Mutating a minibinder against a DUF7831 domain-containing protein

The starting design is a 63-residue minibinder that lays two helices and a tail loop against a DUF7831 domain-containing protein from Hyphomicrobiales. All structures here, and all verdicts on whether binding rises, falls or holds, are computed rather than measured.

Target sequence, possibly one domain of the protein: MPIRRETYITRQMLQNEPDTLFVFSDTLIGKGSDGHAQEMRGEPNAVGIPTKKLPTMDPSAFFVDGDEGFFLLAAEPPFRRLTTHLQAGGIVVWPAAGIGTGAADLQTRAPIIWARLERAREILFAWQ

Starting design: MSEETKKKIEKFKKLMKQFQKFLKILRKYYEKEGGDPKELEEDIEKWRKKLQKVAKSEDFPLI

A model of the two together, with the target as the first chain:
Amino acid sequence: MPIRRETYITRQMLQNEPDTLFVFSDTLIGKGSDGHAQEMRGEPNAVGIPTKKLPTMDPSAFFVDGDEGFFLLAAEPPFRRLTTHLQAGGIVVWPAAGIGTGAADLQTRAPIIWARLERAREILFAWQ
Amino acid sequence: MSEETKKKIEKFKKLMKQFQKFLKILRKYYEKEGGDPKELEEDIEKWRKKLQKVAKSEDFPLI
């Protein structure tokens, strides 16, 4: 399957499969160790989708629906990279728990952004 | 000015307001965390360049 679902993603997996892209929930500044970011950040085949603005638990660090345009601007490059990779016959690993589902909790905090993210994921998965 | 162009300008104005709000939050984050001012300026410039690219693009890349 060109899109794999993995419950646990380790840095060793990324290093063992350098031609596979692995997706994680990221921030707008490429910092933080929440969720899979600790295992994946820094690897050339790690693809971060920003689901929080900053790597803190402060209310201001989370996306809300008033941030929709900024979220879409930030999310476009990683989704473009994933789409291009799939179109070339590559493999993408999407975490089984999903993107934006941990501390970011987009479904609750930013339901409009969540809907946009889920639509983008559906389109990406349809490339199979 | 066409209706399509007016809509793009309004979307860009909204995006700029969101960016200004983010800058305030980002500066507070770096201040609180004792972050490197050079890294702060790099983050700001990265996002400023992305916004400039959107302002010049006819294909605003919304997903």

Target residues are always identified as such; all others belong to the binder. L15, F19 and F22 on the first helix and W47 on the second gather around target F70. Beside them, Q18 hydrogen-bonds to the target backbone, while I25 and Y29 lie over target L54. Salt bridges join K32 to target D58 and E39 to target K31, and I63 ends the tail against target L72 and E76.

1. Q: Does F22→Q push affinity up or down?

A: Down, and steeply, in the prediction. F22, on the first helix, sits among target L28, K53, L54 and F70. With glutamine, the model cannot place the binder reliably, so there are no new contacts to read. A polar amide is probably a poor substitute for a ring in this largely hydrophobic site.

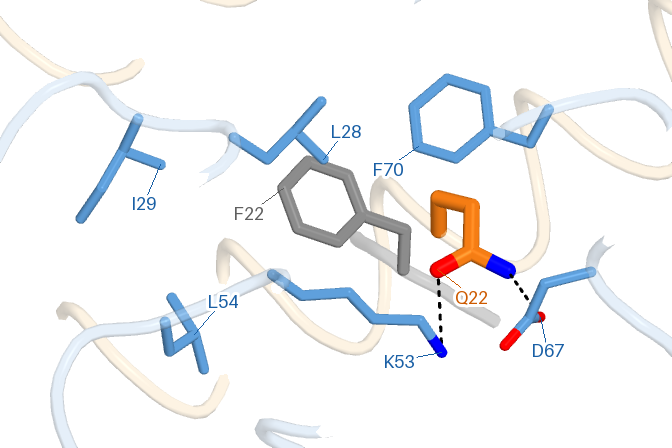
F22→Q near target L28, K53, L54 and F70, with the old side chain in gray, the new one in orange and target residues in blue. Each close-up shows one of several predicted models, with close polar atoms joined by dashes; the description keeps to bonds found in a majority of the models.

2. Q: Is L26→M + K32→P likely to harm binding?

A: Yes, the predicted harm is large. On the first helix, M26 settles against target I29, which leucine only grazed, but P32 gives up the salt bridge to target D58. Other contacts go too, including L51 with target L73. Proline lacks a backbone NH and may distort the helix, though this variant cannot separate the two mutations.

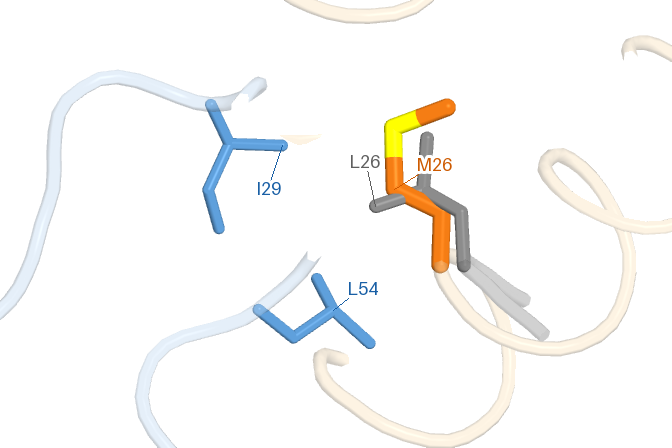
L26→M beside target I29 and L54.

3. Q: Relative to the best design so far, is the Y29→W + K46→E variant a tighter or a looser binder?

A: Looser, as modelled. W29 covers the same target residues as tyrosine did: I29, L54, P55 and T56. On the second helix, E46 loses only a glancing contact with target L28. Elsewhere, D43 gains a salt bridge to target K31 and Q18 loses its hydrogen bond to target G69. These mixed changes do not clearly explain the decline.

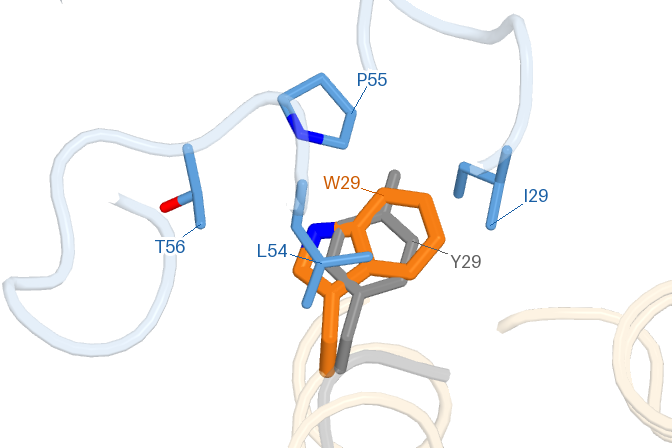
Y29→W with target I29, L54, P55 and T56.

4. Q: Would dropping L15→F + Y29→R from the panel mean missing a better binder?

A: No, predicted binding falls sharply. L15 normally touches target G69, F70 and L73, and Y29 rests on the loop around target P55. The variant has no dependable bound arrangement. Phenylalanine may crowd the first site, or charged arginine may replace the ring poorly at the second; either could be responsible.

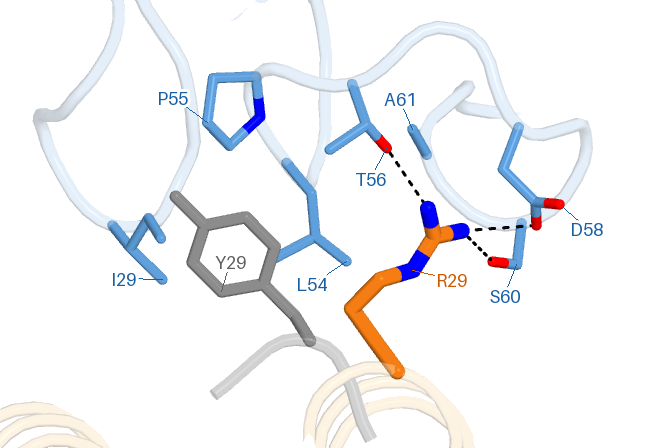
Y29→R near target I29, L54, P55, T56 and D58.

5. Q: How is binding affected by L15→M + K32→E?

A: Negatively, by the computation. M15 keeps contact with target G69 but not target F70 or L73, and nearby Q18 loses its hydrogen bonds to target G69 and F70. E32 can no longer pair with target D58, whose charge it now shares. Both mutations remove contacts, so both plausibly contribute.

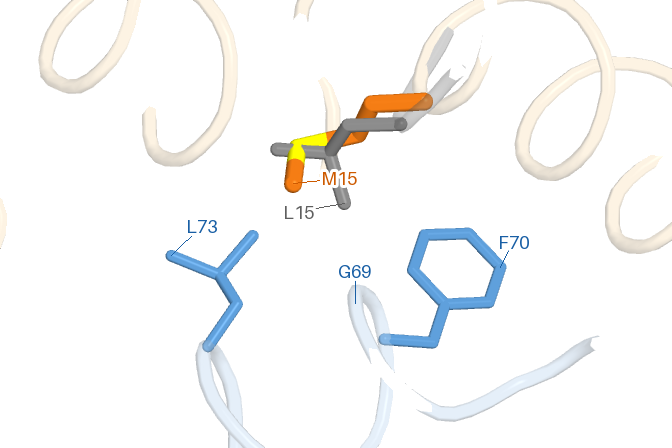
L15→M alongside target G69, F70 and L73.

6. Q: In your view, does F22→D + L62→V move affinity up or down?

A: Far down, the model predicts. D22 forms a salt bridge with target K53 and still touches target F70, but it leaves target L28 and L54 and brings a negative charge close to target D67. Position 62, in the tail, has only marginal contact before and after. Given variant 1, losing the ring is the likelier cause, and a new salt bridge apparently cannot compensate.

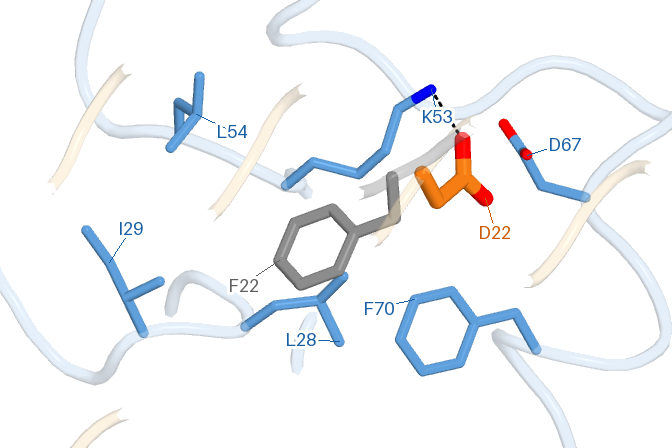
F22→D among target L28, K53, L54, D67 and F70.

7. Q: Is L62→V + I63→W likely to be harmful?

A: No, it is predicted to be neutral. V62 makes no lasting contact. W63 stays on target L72 and reaches target A120, while giving up target E76 and a backbone hydrogen bond to target R116. The exchange may balance out, or the tail may contribute little in this design. The starting design remains the best so far.

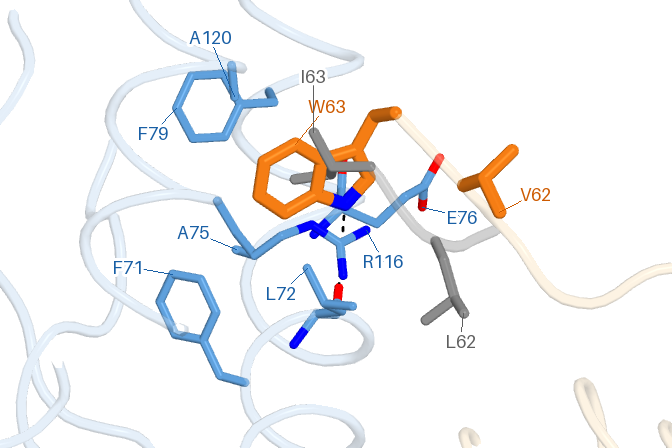
L62→V + I63→W near target L72, E76, R116 and A120.

8. Q: Compared with the best design so far, does the F22→Y variant bind more tightly or more loosely?

A: Neither; computed affinity is about the same. Y22 retains target L28, K53 and F70, though not target L54. V54 and P61 gain contact with target L73, while Y30 and W47 lose their hydrogen bonds to the target. Set beside glutamine and aspartate, tyrosine suggests that a large ring is what position 22 needs. The mutation is not carried forward.

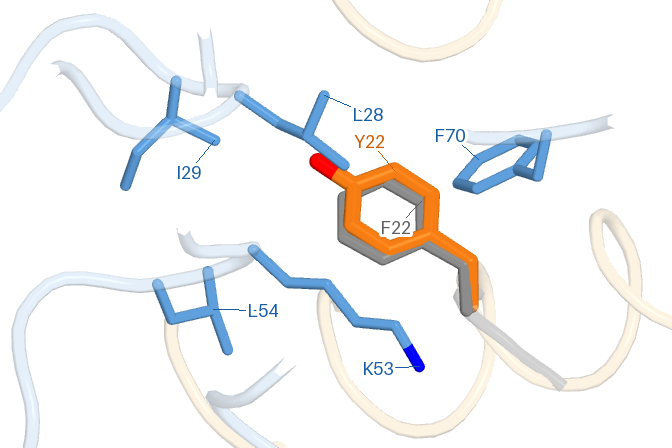
F22→Y with target L28, K53, L54 and F70.

9. Q: If I63→V were left off the panel, would a better binder be missed?

A: No, it is expected to bind about the same. The shorter valine loses isoleucine's contacts with target L72, E76 and R116 and finds no steady replacement. This suggests that the starting design, still the best so far, depends little on the tip of its tail.

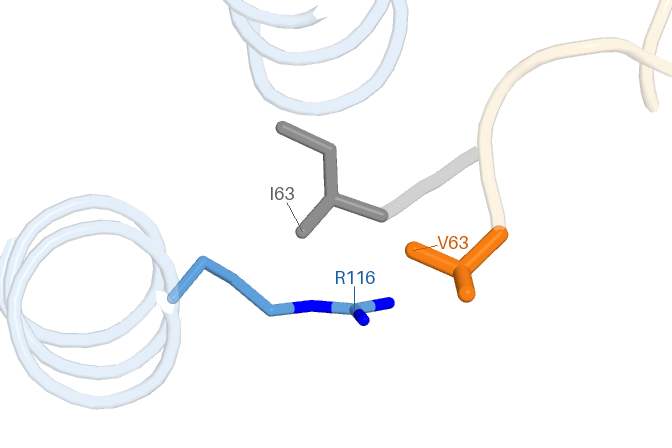
I63→V near target R116, with the old binder laid onto the new pose.

10. Q: How does Q18→E + L62→K affect binding?

A: Positively, with a large predicted gain. Like glutamine, E18 hydrogen-bonds to the backbone of target G69 and F70, although the bond to target G66 goes. Target G69 and F70 lie in the first turn of a helix, where exposed NH groups generally favor a negative charge, so glutamate may cap that helix better. K62 only brushes target E76, while K50 gains contact with target L73 and P61 with target L72. The gain cannot be assigned to either mutation alone. Both are carried forward in the new best design so far.

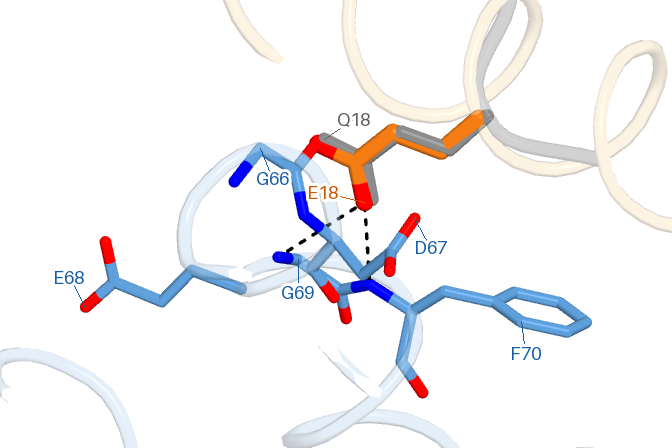
Q18→E beside target G66, D67, E68, G69 and F70.

11. Q: Would you expect K50→M to push affinity up or down?

A: Neither direction, it seems from the prediction. On the second helix, M50 keeps lysine's contact with target L73 and adds target P77, but W47 comes off target L73. The extra hydrophobic contact may simply offset that loss. K50 stays.

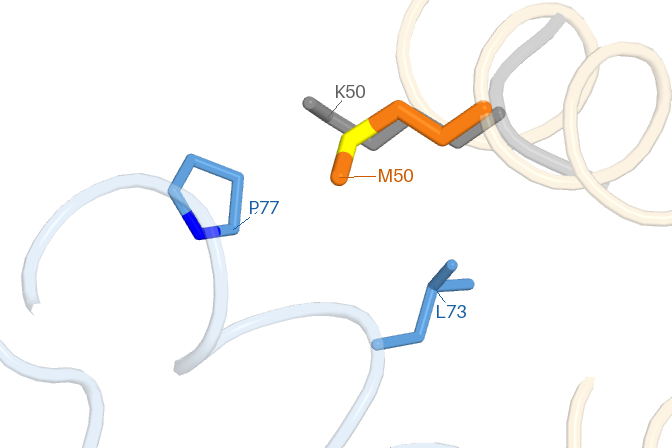
K50→M next to target L73 and P77.

12. Q: Is K50→Q likely to hurt binding?

A: No, the modelled effect is neutral. Q50 also rests on target L73, though W47 and L51 lose touch with that residue. Lysine, methionine and glutamine all offer a flexible hydrocarbon stretch, which may be enough here whatever the tip. K50 again stays.

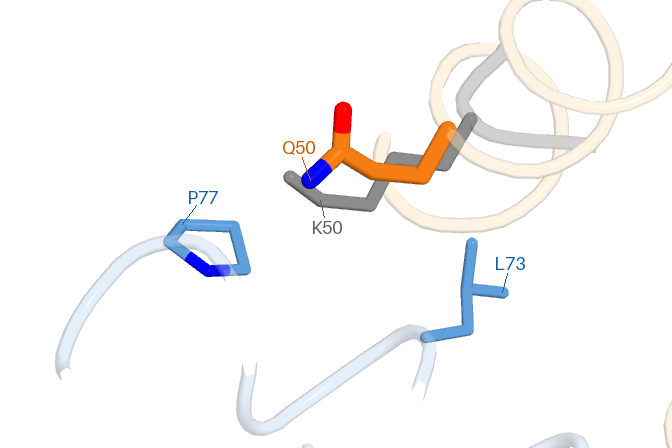
K50→Q next to target L73 and P77.

13. Q: Relative to the best design so far, is the E18→K variant tighter or looser?

A: Much looser, as computed. K18 makes a salt bridge with target D67 but loses the hydrogen bonds to the backbone of target G69 and F70. Meanwhile, K21 loses its own salt bridge to target D67. This single mutation shows that position 18 matters to the prediction, probably because lysine cannot accept hydrogen bonds from the start of the target helix.

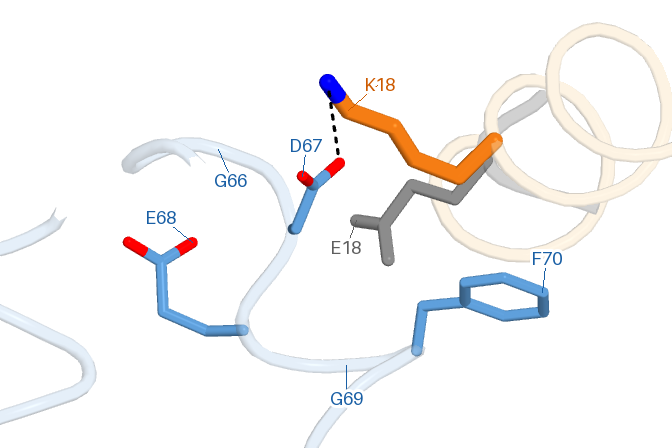
E18→K with target G66, D67, G69 and F70.

14. Q: Would skipping E18→K + Y30→K mean overlooking a better binder?

A: No, expected binding declines greatly. K18 again trades the backbone hydrogen bonds for a salt bridge with target D67. On the first helix, K30 replaces tyrosine's hydrogen bond to target K31 with a close approach of two positive charges. That looks unfavorable, but E18→K alone already brings a large predicted loss, so the cost of Y30→K is unknown.

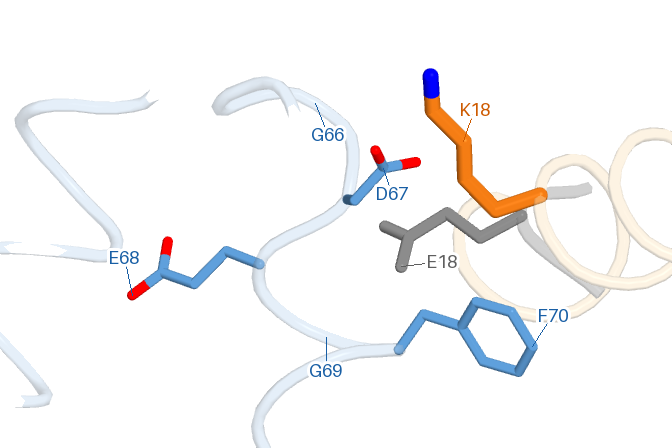
E18→K near target G66, D67, E68, G69 and F70.

15. Q: How is binding affected by P61→L + I63→V?

A: Very negatively, according to the model. In the best design so far, P61 lies against target L72, L73 and E76, and I63 nestles among target F71, L72, A75, E76, F79 and A120. L61 keeps only target L72, and V63 has no stable contact. I63→V was neutral in variant 9, but the tail then had less contact to lose. Isoleucine may matter more now, or proline's rigidity may hold the tail in place.

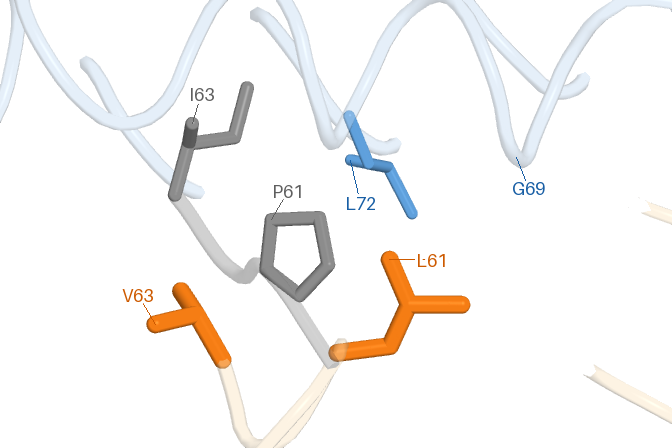
P61→L + I63→V near target G69 and L72, with the old binder laid onto the new pose.

16. Q: Does W47→Y send affinity up or down?

A: Up, in the prediction. On the second helix, Y47 preserves the hydrogen bond to the backbone of target L28 and the packing against target L28, F70 and A74. It lets go of target L73, and E18 loses contact with target G66. No added contact explains the gain, though the smaller ring may fit more comfortably. The mutation is kept.

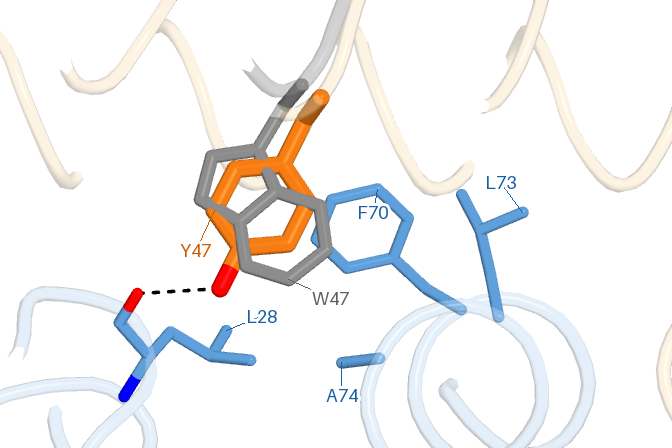
W47→Y among target L28, F70, L73 and A74.

The best design overall carries Q18→E + W47→Y + L62→K and is predicted to bind far better than the start, with a confidently modelled interface.

Final design: MSEETKKKIEKFKKLMKEFQKFLKILRKYYEKEGGDPKELEEDIEKYRKKLQKVAKSEDFPKI

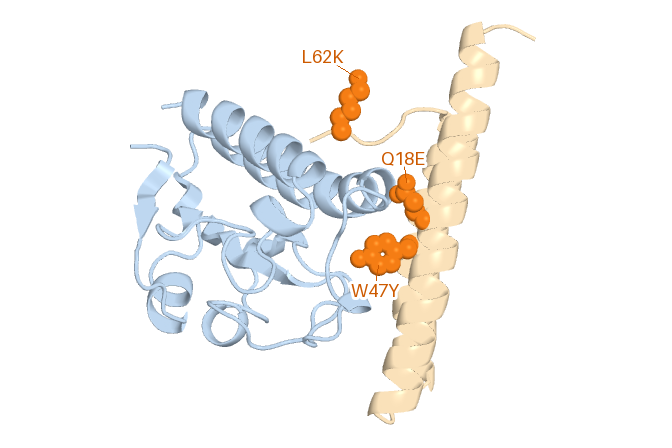
The whole final complex, with the target in pale blue, the binder in pale orange and the side chains that differ from the start as orange spheres.

The predictions favor a hydrophobic cluster around target F70 and L28, built from L15, F19, an aromatic ring at 22 (phenylalanine or tyrosine) and a hydrogen-bonding ring at 47, where tyrosine is preferred to tryptophan. At 18 they favor a hydrogen-bond acceptor facing the backbone of target G69 and F70, with glutamate doing best in the company of K62. Y29, K32 and the tail's P61 and I63 also look worth keeping, although that evidence comes from paired mutations. Position 50 tolerates several long, flexible side chains.

The predictions disfavor glutamine and probably aspartate at 22, lysine at 18, and possibly proline at 32. They also argue against giving up ring packing or backbone hydrogen bonds to gain a salt bridge with this target.